# Meeting a Mixed Surface: A Minibinder on a GrpB Family Protein

## The site and its chemistry

The target is a GrpB family protein from Mesotoga, and the sequence shown may be one domain of it. Its binding site poses a mixed problem. One helix offers the aromatic rings of Phe114, Phe120, Phe121 and Tyr124, but sets Lys113, Glu117 and His118 among them. Beside it, a loop presents Leu48, Gln49 and Lys51, and nearby strands add Asp55, His104 and His106. A binder must cover greasy patches without stranding the charged and polar groups between them.

Target sequence: MRGKPVIVEEYSTAWPRLFKEEAERISASLNELQKTIEHIGSTAVPGLQAKPVIDIMIGVSSLEQADSCVPSIERTGYLYSPEHEDSMPERRYFERSGSEIYYHVHMVVFGSKFWKEHIFFRNYLR

The binder is a 79-residue minibinder that lays a small sheet and a helix, helix 2, over this surface.

Starting binder sequence: MSEYPVKEFETAEEMVEEFAELPGQKDFASREEDGKVVFFAYSYSNGEFKQYKAVYDPEVDSSEEEIRERFEEALEELR

A model of the two together, with the target as the first chain:
Amino acid sequence: MRGKPVIVEEYSTAWPRLFKEEAERISASLNELQKTIEHIGSTAVPGLQAKPVIDIMIGVSSLEQADSCVPSIERTGYLYSPEHEDSMPERRYFERSGSEIYYHVHMVVFGSKFWKEHIFFRNYLR
Amino acid sequence: MSEYPVKEFETAEEMVEEFAELPGQKDFASREEDGKVVFFAYSYSNGEFKQYKAVYDPEVDSSEEEIRERFEEALEELR
């Protein structure tokens, strides 16, 4: 549903599977790049009611490396969205609508402040 | 040891009003804890990370659905 009604859904046991499948697709597009991929956000916490968005965080070695990944990520069907980089210059952000759910990709430097804080939020709630 | 402080609000309405003013990457969630609905949220912008929490109060707050709608409206301001 779009527009006025807010859709917060009960936790779905499919969300970890959808994350895993999508993470594998993205990882294949990045080939041998050293990276770490984490499920973050509210759909990464069993038992939470959440808007159905799978947030995927990809940790790479540098922002230069993240920039080099943009074509590869876009080839998997993602739209690169740079409009928030003025307030979050440490992140590269992508969106995709899947058949069942929305996907957001946050590509950042592994171990950075953004990385640590988003892992902390997920773990705090788990 | 606490690594990141969580600001607690007395009501979900107070929380969502402040959450709506936050810029940057943000998100919210809710769950039932000890028979009560609890809202959680975070924001990240300009290197600042904020976390929010409020227990839903049916005597003061609007309905849970209306509160969630207000959180979702605030998320539509992500840029």
């Amino acid at each position: 549903m779009r527009g006025k009604p807010v859709i917060v859904e009960e936790y779905s046991t499919a969300w970890p599977r959808l994350f895993k499948e999508e993470a594998e697709r993205i990882s294949a597009s990045l080939n041998e790049l050293q990276k770490t991929i984490e499920h973050i956000g509210s759909t990464a916490v069993p038992g939470l009611q959440a808007k159905p968005v799978i947030d995927i965080m990809i940790g790479v070695s540098s922002l230069e490396q993240a920039d080099s990944c943009v074509p590869s990520i876009e080839r998997t069907g993602y739209l690169y969205s740079p409009e928030h980089e003025d307030s979050m210059p440490e992140r590269r952000y992508f969106e995709r609508s899947g058949s069942e759910i929305y996907y957001h990709v946050h590509m950042v430097v592994f171990g950075s402040k953004f990385w640590k804080e988003h892992i902390f939020f997920r773990n705090y709630l788990r | 040891m606490s690594e990141y402080p969580v600001k607690e609000f007395e009501t979900a309405e107070e929380m969502v009003e402040e959450f709506a003013e936050l810029p940057g990457q943000k998100d919210f969630a809710s769950r039932e804890e000890d028979g009560k609905v609890v809202f959680f949220a975070y924001s990240y912008s300009n290197g600042e990370f904020k976390q929010y929490k409020a227990v839903y109060d049916p005597e003061v707050d609007s309905s849970e659905e209306e509160i969630r709608e207000r959180f979702e409206e605030a998320l539509e301001e992500l840029r």

The structures and the effects on binding are all computed, presumably sensible guesses by a model rather than measurements. Each mutant below is built on the current lead, which at first is the starting binder.

## The end of the chain

The first mutant carries R79Y, at the binder's last residue. Arg79 packs against the target's His84. The swap is predicted to be harmless, ranking level with the current lead, which stays. Tyr79 only grazes the target's Tyr93, so the likely reading is that little depended on the arginine's contact.

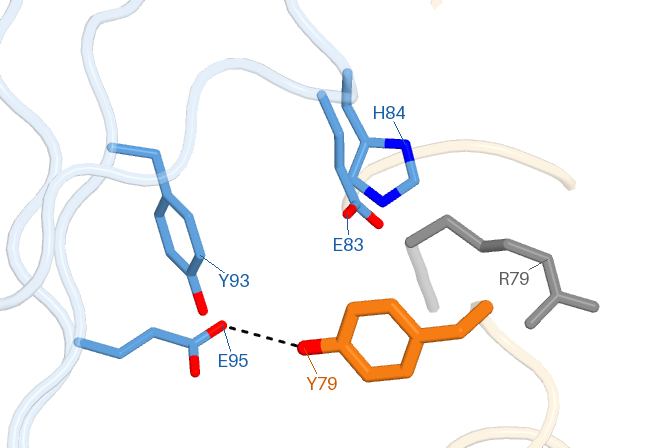
R79Y beside the target's His84 and Tyr93, with the old side chain in gray, the new one in orange and the target's residues in blue. Each close-up shows one of several predicted models, with close polar atoms joined by dashes; a bond that most other predictions lack is treated as absent in the text.

The next mutant puts a different side chain at the same place, R79K, which keeps the positive charge on a shorter chain. Again Arg79 starts out against His84. By the score the two designs are on a par, and the current lead stays. The model cannot place Lys79 with confidence, which fits a loosely held chain end.

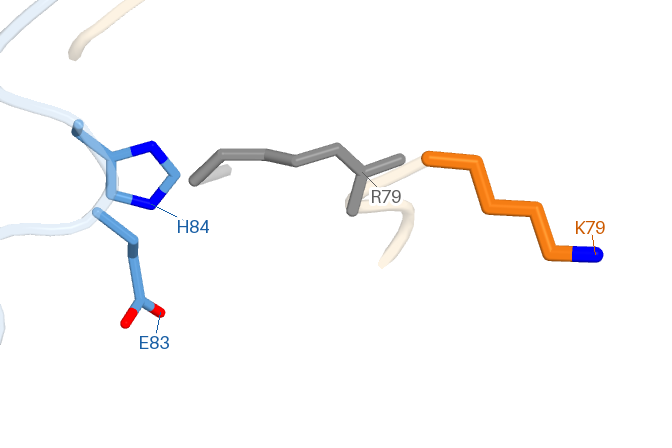
R79K near the target's Glu83 and His84.

## The sheet over the target's helix and loop

Q51L changes strand 4, where Gln51 packs on the target's Phe120. The modelled interaction neither gains nor loses noticeably, and the lead is unchanged. Leu51 now lies against Phe121 and Tyr124. A nonpolar side chain suits those rings, but perhaps no better overall than glutamine suits Phe120.

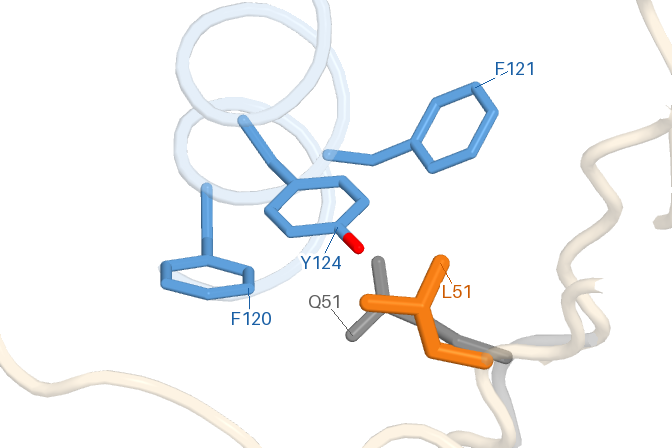
Q51L facing the target's Phe120, Phe121 and Tyr124.

R31I and E69W come together. On strand 2, Arg31 packs on the target's Leu48 and its side chain hydrogen-bonds to the backbone of Leu125; Glu69, on helix 2, has no lasting contact. This mutant is inferior by the score, so the lead stays. Neither new side chain is placed confidently. Isoleucine cannot supply arginine's hydrogen bond, a plausible cost, but the pair leaves the blame unassigned.

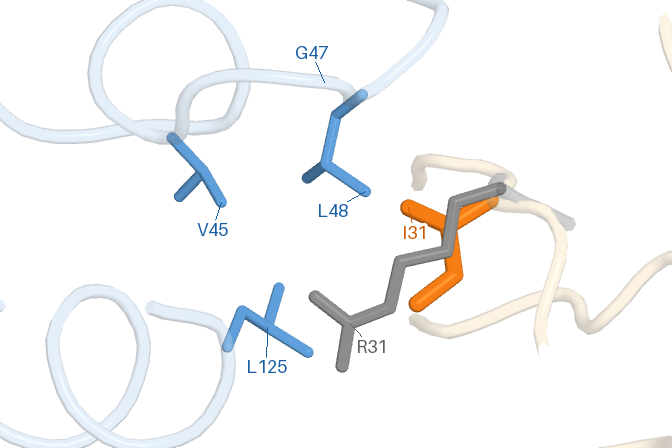
R31I near the target's Val45, Gly47, Leu48 and Leu125.

A41S and Y42R are neighbors on strand 3. Ala41 just brushes the target's Phe121, while Tyr42 packs on His118 and Phe121 and hydrogen-bonds to His118. Together the swaps are predicted to be harmless, and the lead does not change. Ser41 sits much as alanine did, and Arg42 keeps all of tyrosine's listed contacts. Arginine, too, can combine a hydrogen bond with packing, which may be why it substitutes so evenly.

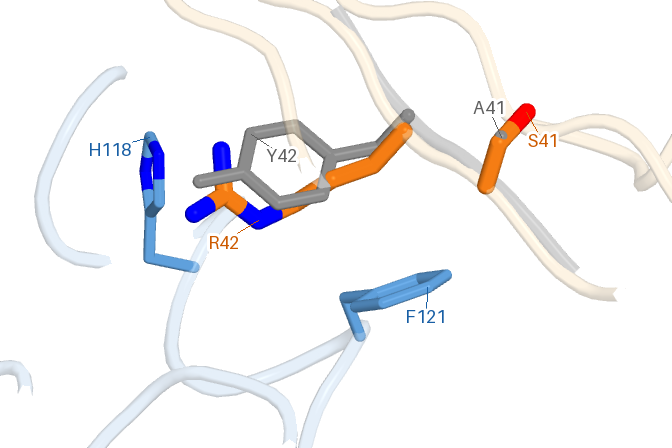
Y42R and A41S at the target's His118 and Phe121.

F49M returns to strand 4, where Phe49 packs on the target's Glu117. The modelled interaction gets much stronger, and this mutant becomes the current lead. Met49 reaches His118 and Phe121 as well as Glu117. Its flexible, nonpolar chain probably fits this mixed patch better than a rigid ring. Nearby, the binder's Gln25 now hydrogen-bonds to His118 instead of Arg91.

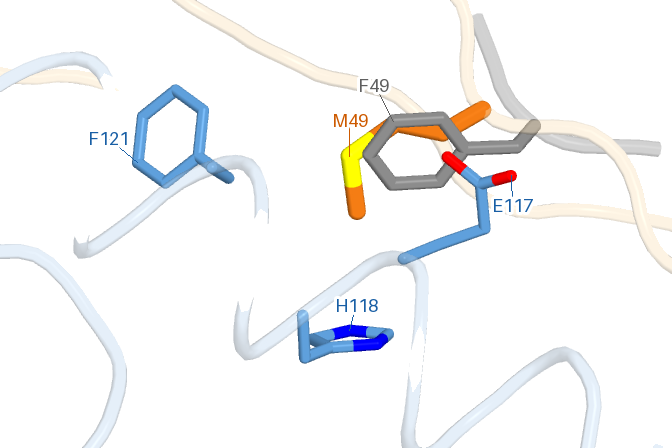
F49M among the target's Glu117, His118 and Phe121.

## Strand 2, strand 4 and the chain end

Q25M tests strand 2. In the current lead, Gln25 packs on the target's Met88 and hydrogen-bonds to His118. The mutant underperforms in silico, and the lead is kept. Met25 touches more residues than before, namely Met88, His106, Phe114 and His118, yet methionine's side chain cannot replace the hydrogen bond. That loss is the likelier reason, and a warning against simply counting neighbors.

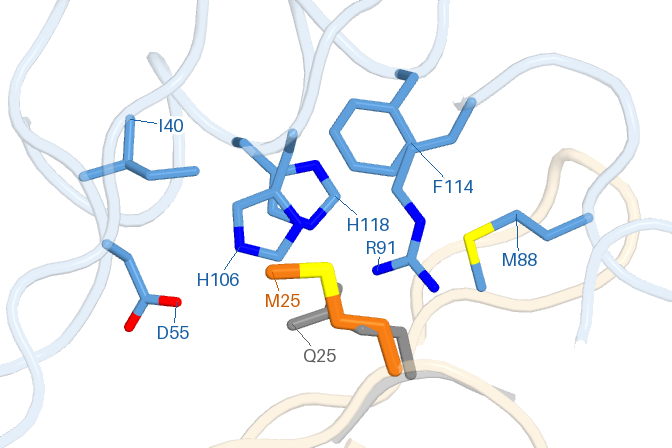
Q25M near the target's Met88, His106, Phe114 and His118.

R31F and R79F are made together. Arg31 still packs on Leu48 and bonds to the backbone of Leu125. Arg79 now packs on the target's His104, lies near the like-charged Lys51 of the target, and makes a backbone hydrogen bond to Arg91. The double swap is predicted to be very harmful, and is not carried forward. Neither phenylalanine settles into a confident position. Phenylalanine lacks arginine's hydrogen-bonding ability, but the two swaps cannot be told apart here.

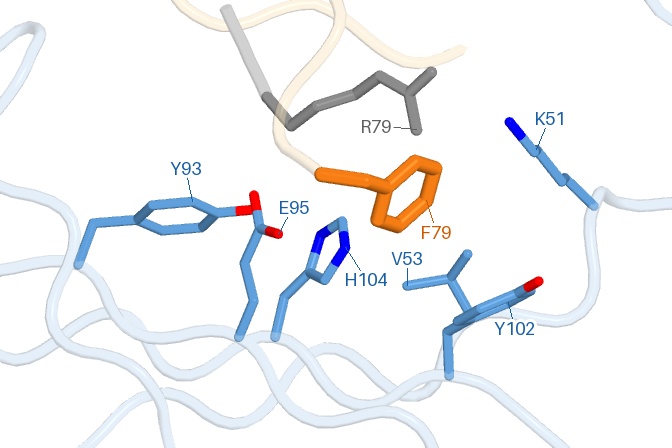
R79F near the target's Lys51, Tyr93 and His104.

M49K comes with R79T. Met49 packs on the target's Glu117, His118 and Phe121, and Arg79 has the contacts just described. The modelled interaction gets far weaker, so the lead stands. Neither replacement is placed with confidence. A charged lysine is probably a poor partner for Phe121, even with Glu117 nearby, though R79T may share the blame.

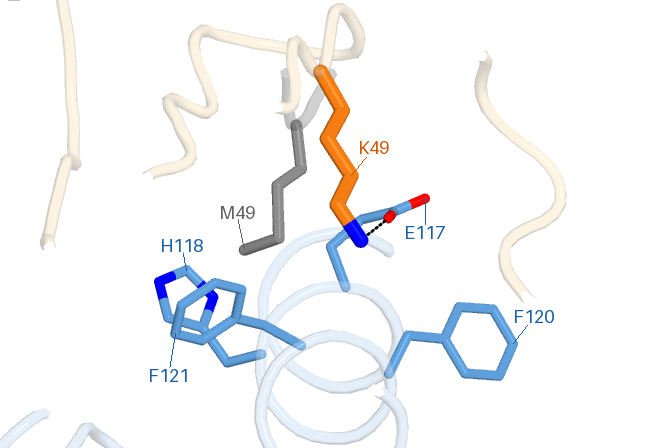
M49K near the target's Glu117, His118, Phe120 and Phe121.

## Strand 4 and helix 2

Q51K revisits the position beside the aromatic rings. In the current lead, Gln51 packs on the target's Phe121. The mutant far outperforms the lead in silico and takes its place. The binder's new Lys51 forms a salt bridge with Glu117 and packs on Phe120 and Phe121. Opposite charge probably helps here, with the lysine's long carbon chain lying along the rings.

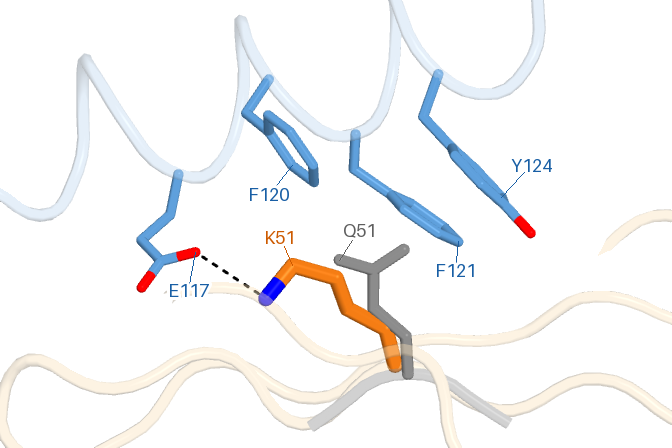
Q51K between the target's Glu117, Phe120 and Phe121.

E73Y is on helix 2, where Glu73 has no steady contact with the target. The mutant is inferior by the score, and the current lead remains. Tyr73 merely skims the target's Met1 and Gly3, while the binder's Lys51 loses its packing on Phe120. These small changes do not clearly explain the drop.

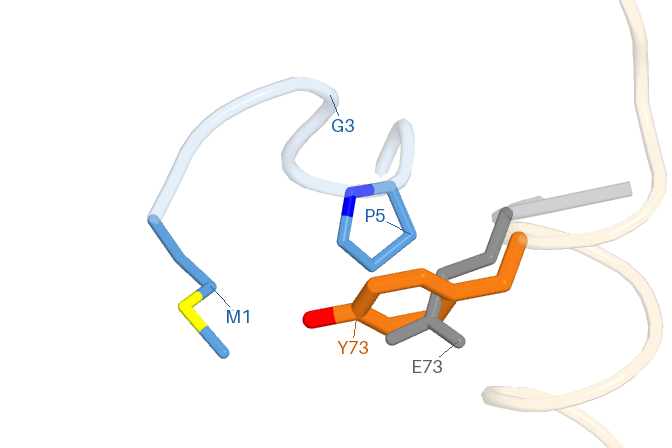
E73Y near the target's Met1, Gly3 and Pro5.

## The two chain ends

R79E reverses the charge at the binder's last residue, which in the current lead packs on the target's Tyr93. Prediction finds no real difference, and the lead stays. Glu79 holds no steady contact. Even the wrong charge for a salt bridge with nearby acids seems to cost little at this exposed end.

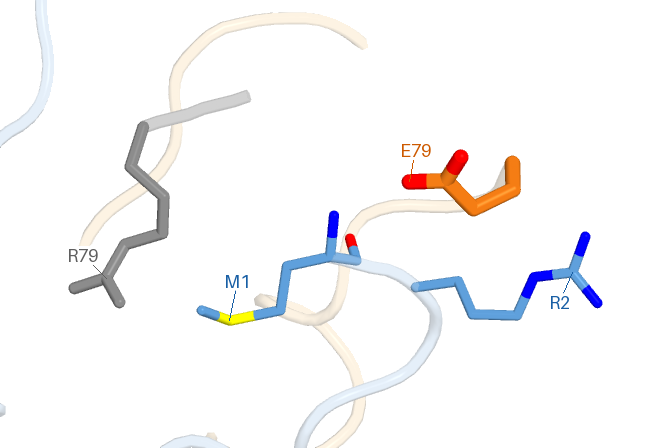
R79E near the target's Met1 and Arg2.

V6M lies in the loop near the binder's other end, where the binder's Val6 packs on the target's Tyr124. The score barely separates the mutant from the lead, which is retained. Met6 touches both Phe121 and Tyr124, as a longer nonpolar side chain might. Meanwhile the binder's Lys51 loses its salt bridge to Glu117 and its packing on Phe120, so gains and losses may cancel.

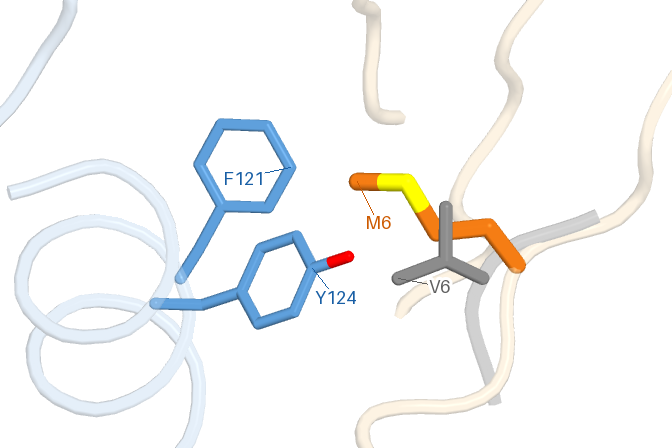
V6M against the target's Phe121 and Tyr124.

## Strands 2 and 3 and the turn

F28V and A29D sit side by side on strand 2. Phe28 packs on the target's Val8, and Ala29 on Leu48. The pair is predicted to be severely harmful, and the lead is unchanged. The whole pose shifts. Val28 only skims Leu48 and Gln49, while Asp29 still lies against Leu48. A smaller side chain and a charge beside leucine are both plausible faults, but their shares are unknown.

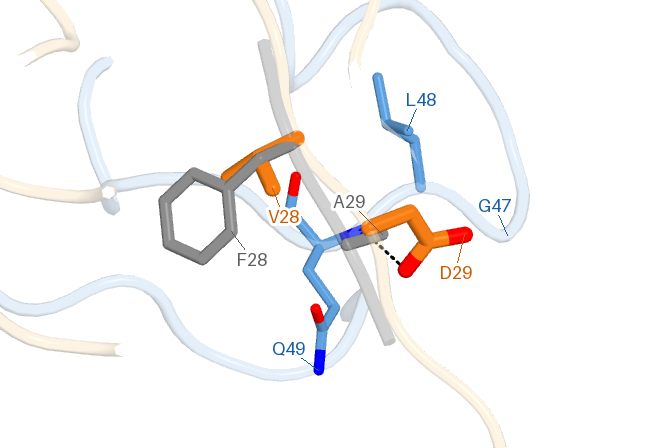
A29D and F28V near the target's Gly47, Leu48 and Gln49.

S30D is paired with R79K. Ser30 hydrogen-bonds to the target's Gln49 through its side chain, and the two residues also bond backbone to backbone; Arg79 packs on Tyr93. By the score this mutant is far inferior, and the lead stays. Asp30 keeps a bond to Gln49 but loses the backbone pairing, and the binder's Arg68 loses its own bond to Gln49. Lys79 packs on His84 and Tyr93. Since R79K alone was harmless in an earlier lead, the larger, charged aspartate is the likelier culprit, though not a proven one.

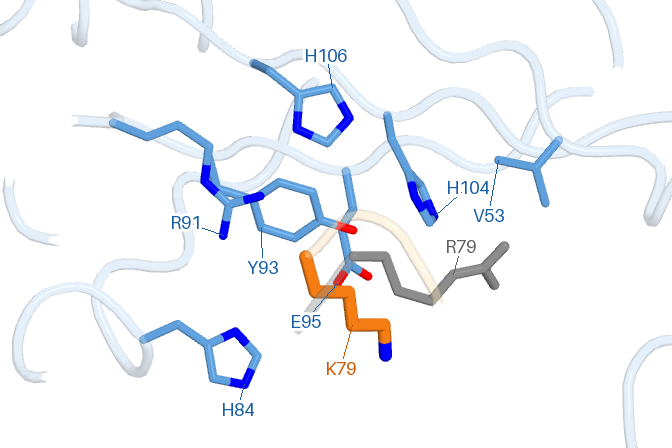
R79K near the target's His84, Arg91 and Tyr93.

G47D is in the turn between strands 3 and 4, where Gly47 lightly touches the target's Glu90 and Lys113. The swap is predicted to be harmless, leaving the lead as it was. Asp47 packs on Lys113 but lies close to the like-charged Glu90, so attraction and repulsion may offset each other.

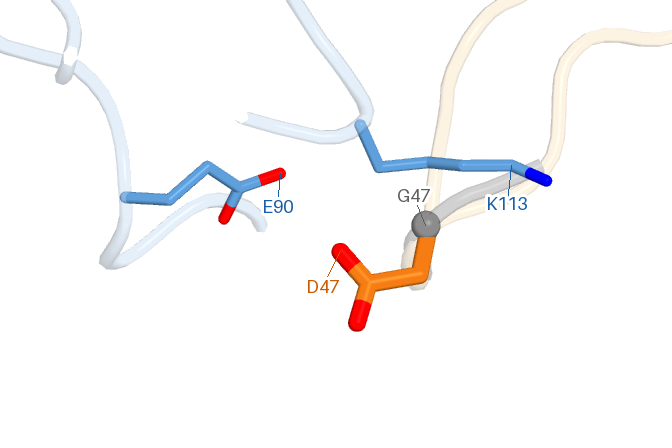
G47D between the target's Glu90 and Lys113.

F40N changes strand 3, where Phe40 packs on the target's Leu125. The modelled interaction becomes much weaker, and the current lead is kept. Asn40 finds no steady partner. A small polar side chain probably cannot replace a large aromatic one beside leucine.

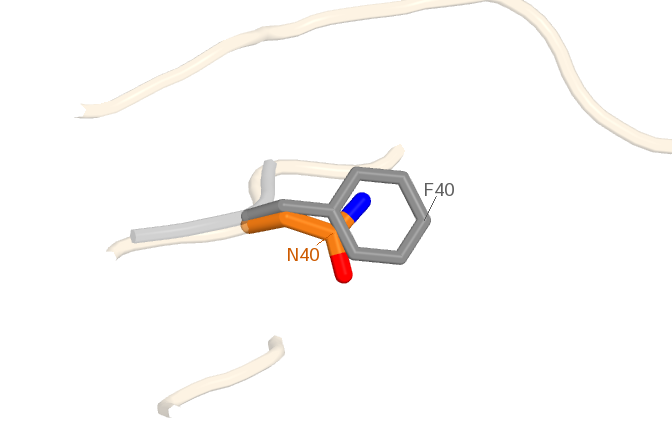
F40N on the binder's strand 3, with no target residue close enough to be drawn.

## Helix 2 and the polar edge of strand 2

D57N and E72D arrive together. Asp57, in a loop, has no steady target contact; Glu72, on helix 2, packs on the target's Val6. The mutant is superior by the score and becomes the current lead. Asn57 still touches nothing steadily, while Asp72 packs on the target's Val6 and Lys51 and forms a salt bridge with that lysine. The new charge pairing is a plausible source of the gain, but the pair leaves credit unassigned.

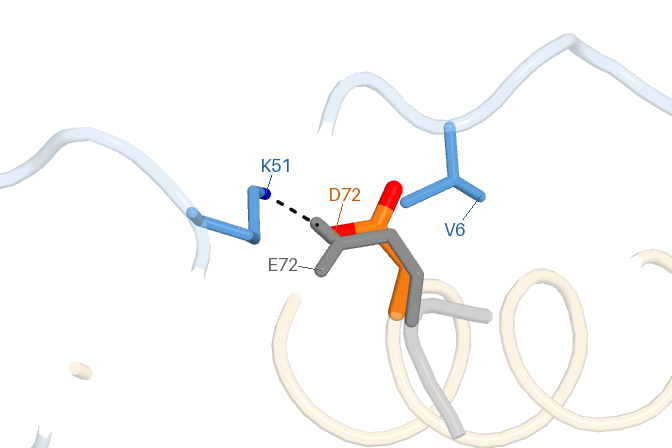
E72D near the target's Val6 and Lys51.

Q25E returns to strand 2. Gln25 packs on the target's Met88 and His106 and hydrogen-bonds to His118. The modelled interaction holds level, and the lead stays. Glu25 keeps those contacts, including the hydrogen bond, and adds packing on His118. Keeping a polar group that can bond to the histidine probably matters more here than which one it is.

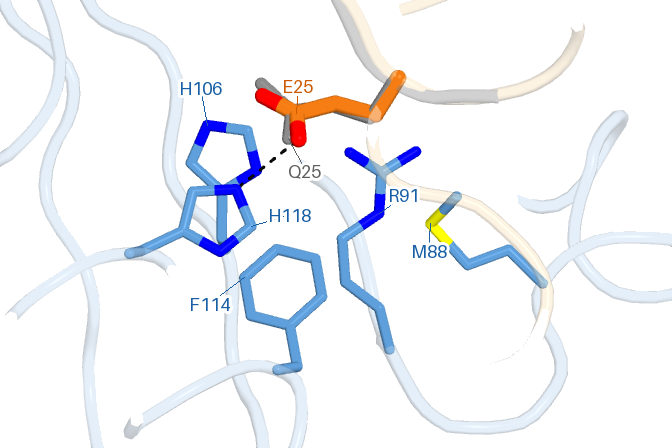
Q25E near the target's Met88, His106 and His118.

## The overall best design

The overall best is the mutant that added D57N and E72D to F49M and Q51K. It is predicted to be far superior to the starting binder.

Final binder sequence: MSEYPVKEFETAEEMVEEFAELPGQKDFASREEDGKVVFFAYSYSNGEMKKYKAVYNPEVDSSEEEIRERFDEALEELR

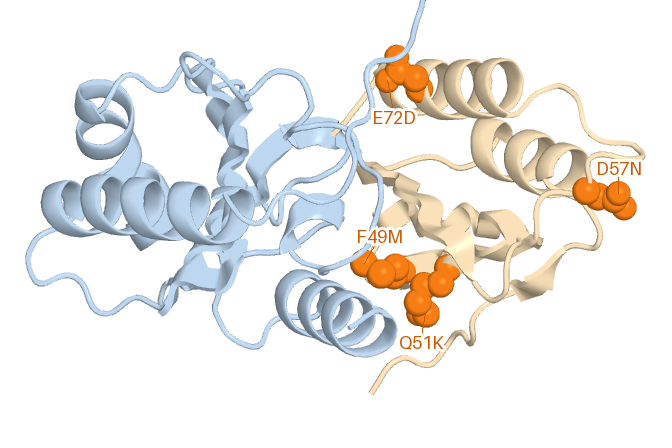
The final complex, with the target in pale blue, the binder in pale orange and the changed side chains as orange spheres.

## What this target wants from a binder

The predictions favor strand 4 as the place to meet the target's helix. Position 49 prefers a flexible, nonpolar methionine to phenylalanine; lysine fared badly there, though alongside another swap. Position 51 favors lysine near Glu117 and the aromatic rings, while leucine merely equaled glutamine. The salt bridge may not be the whole story, since V6M lost it without a clear penalty.

On strand 3, position 40 wants a large nonpolar side chain such as phenylalanine, not asparagine. Position 42 accepts tyrosine or, with A41S beside it, arginine: both pack and hydrogen-bond at His118. On strand 2, position 25 needs a polar partner for that histidine, glutamine or glutamate, rather than methionine.

The rest of strand 2 calls for caution. Phe28, Ala29, Ser30 and Arg31 are best kept, although every swap there was tested in a pair. On helix 2, an acid at position 72 suits the target's Lys51, and aspartate may suit it best; tyrosine at position 73 is best avoided.

Positions 6, 47 and 79 tolerate the single swaps tried, so they offer freedom more than gain. Above all, the predictions favor matching greasy with greasy, charge with opposite charge, and keeping the hydrogen bonds already in place.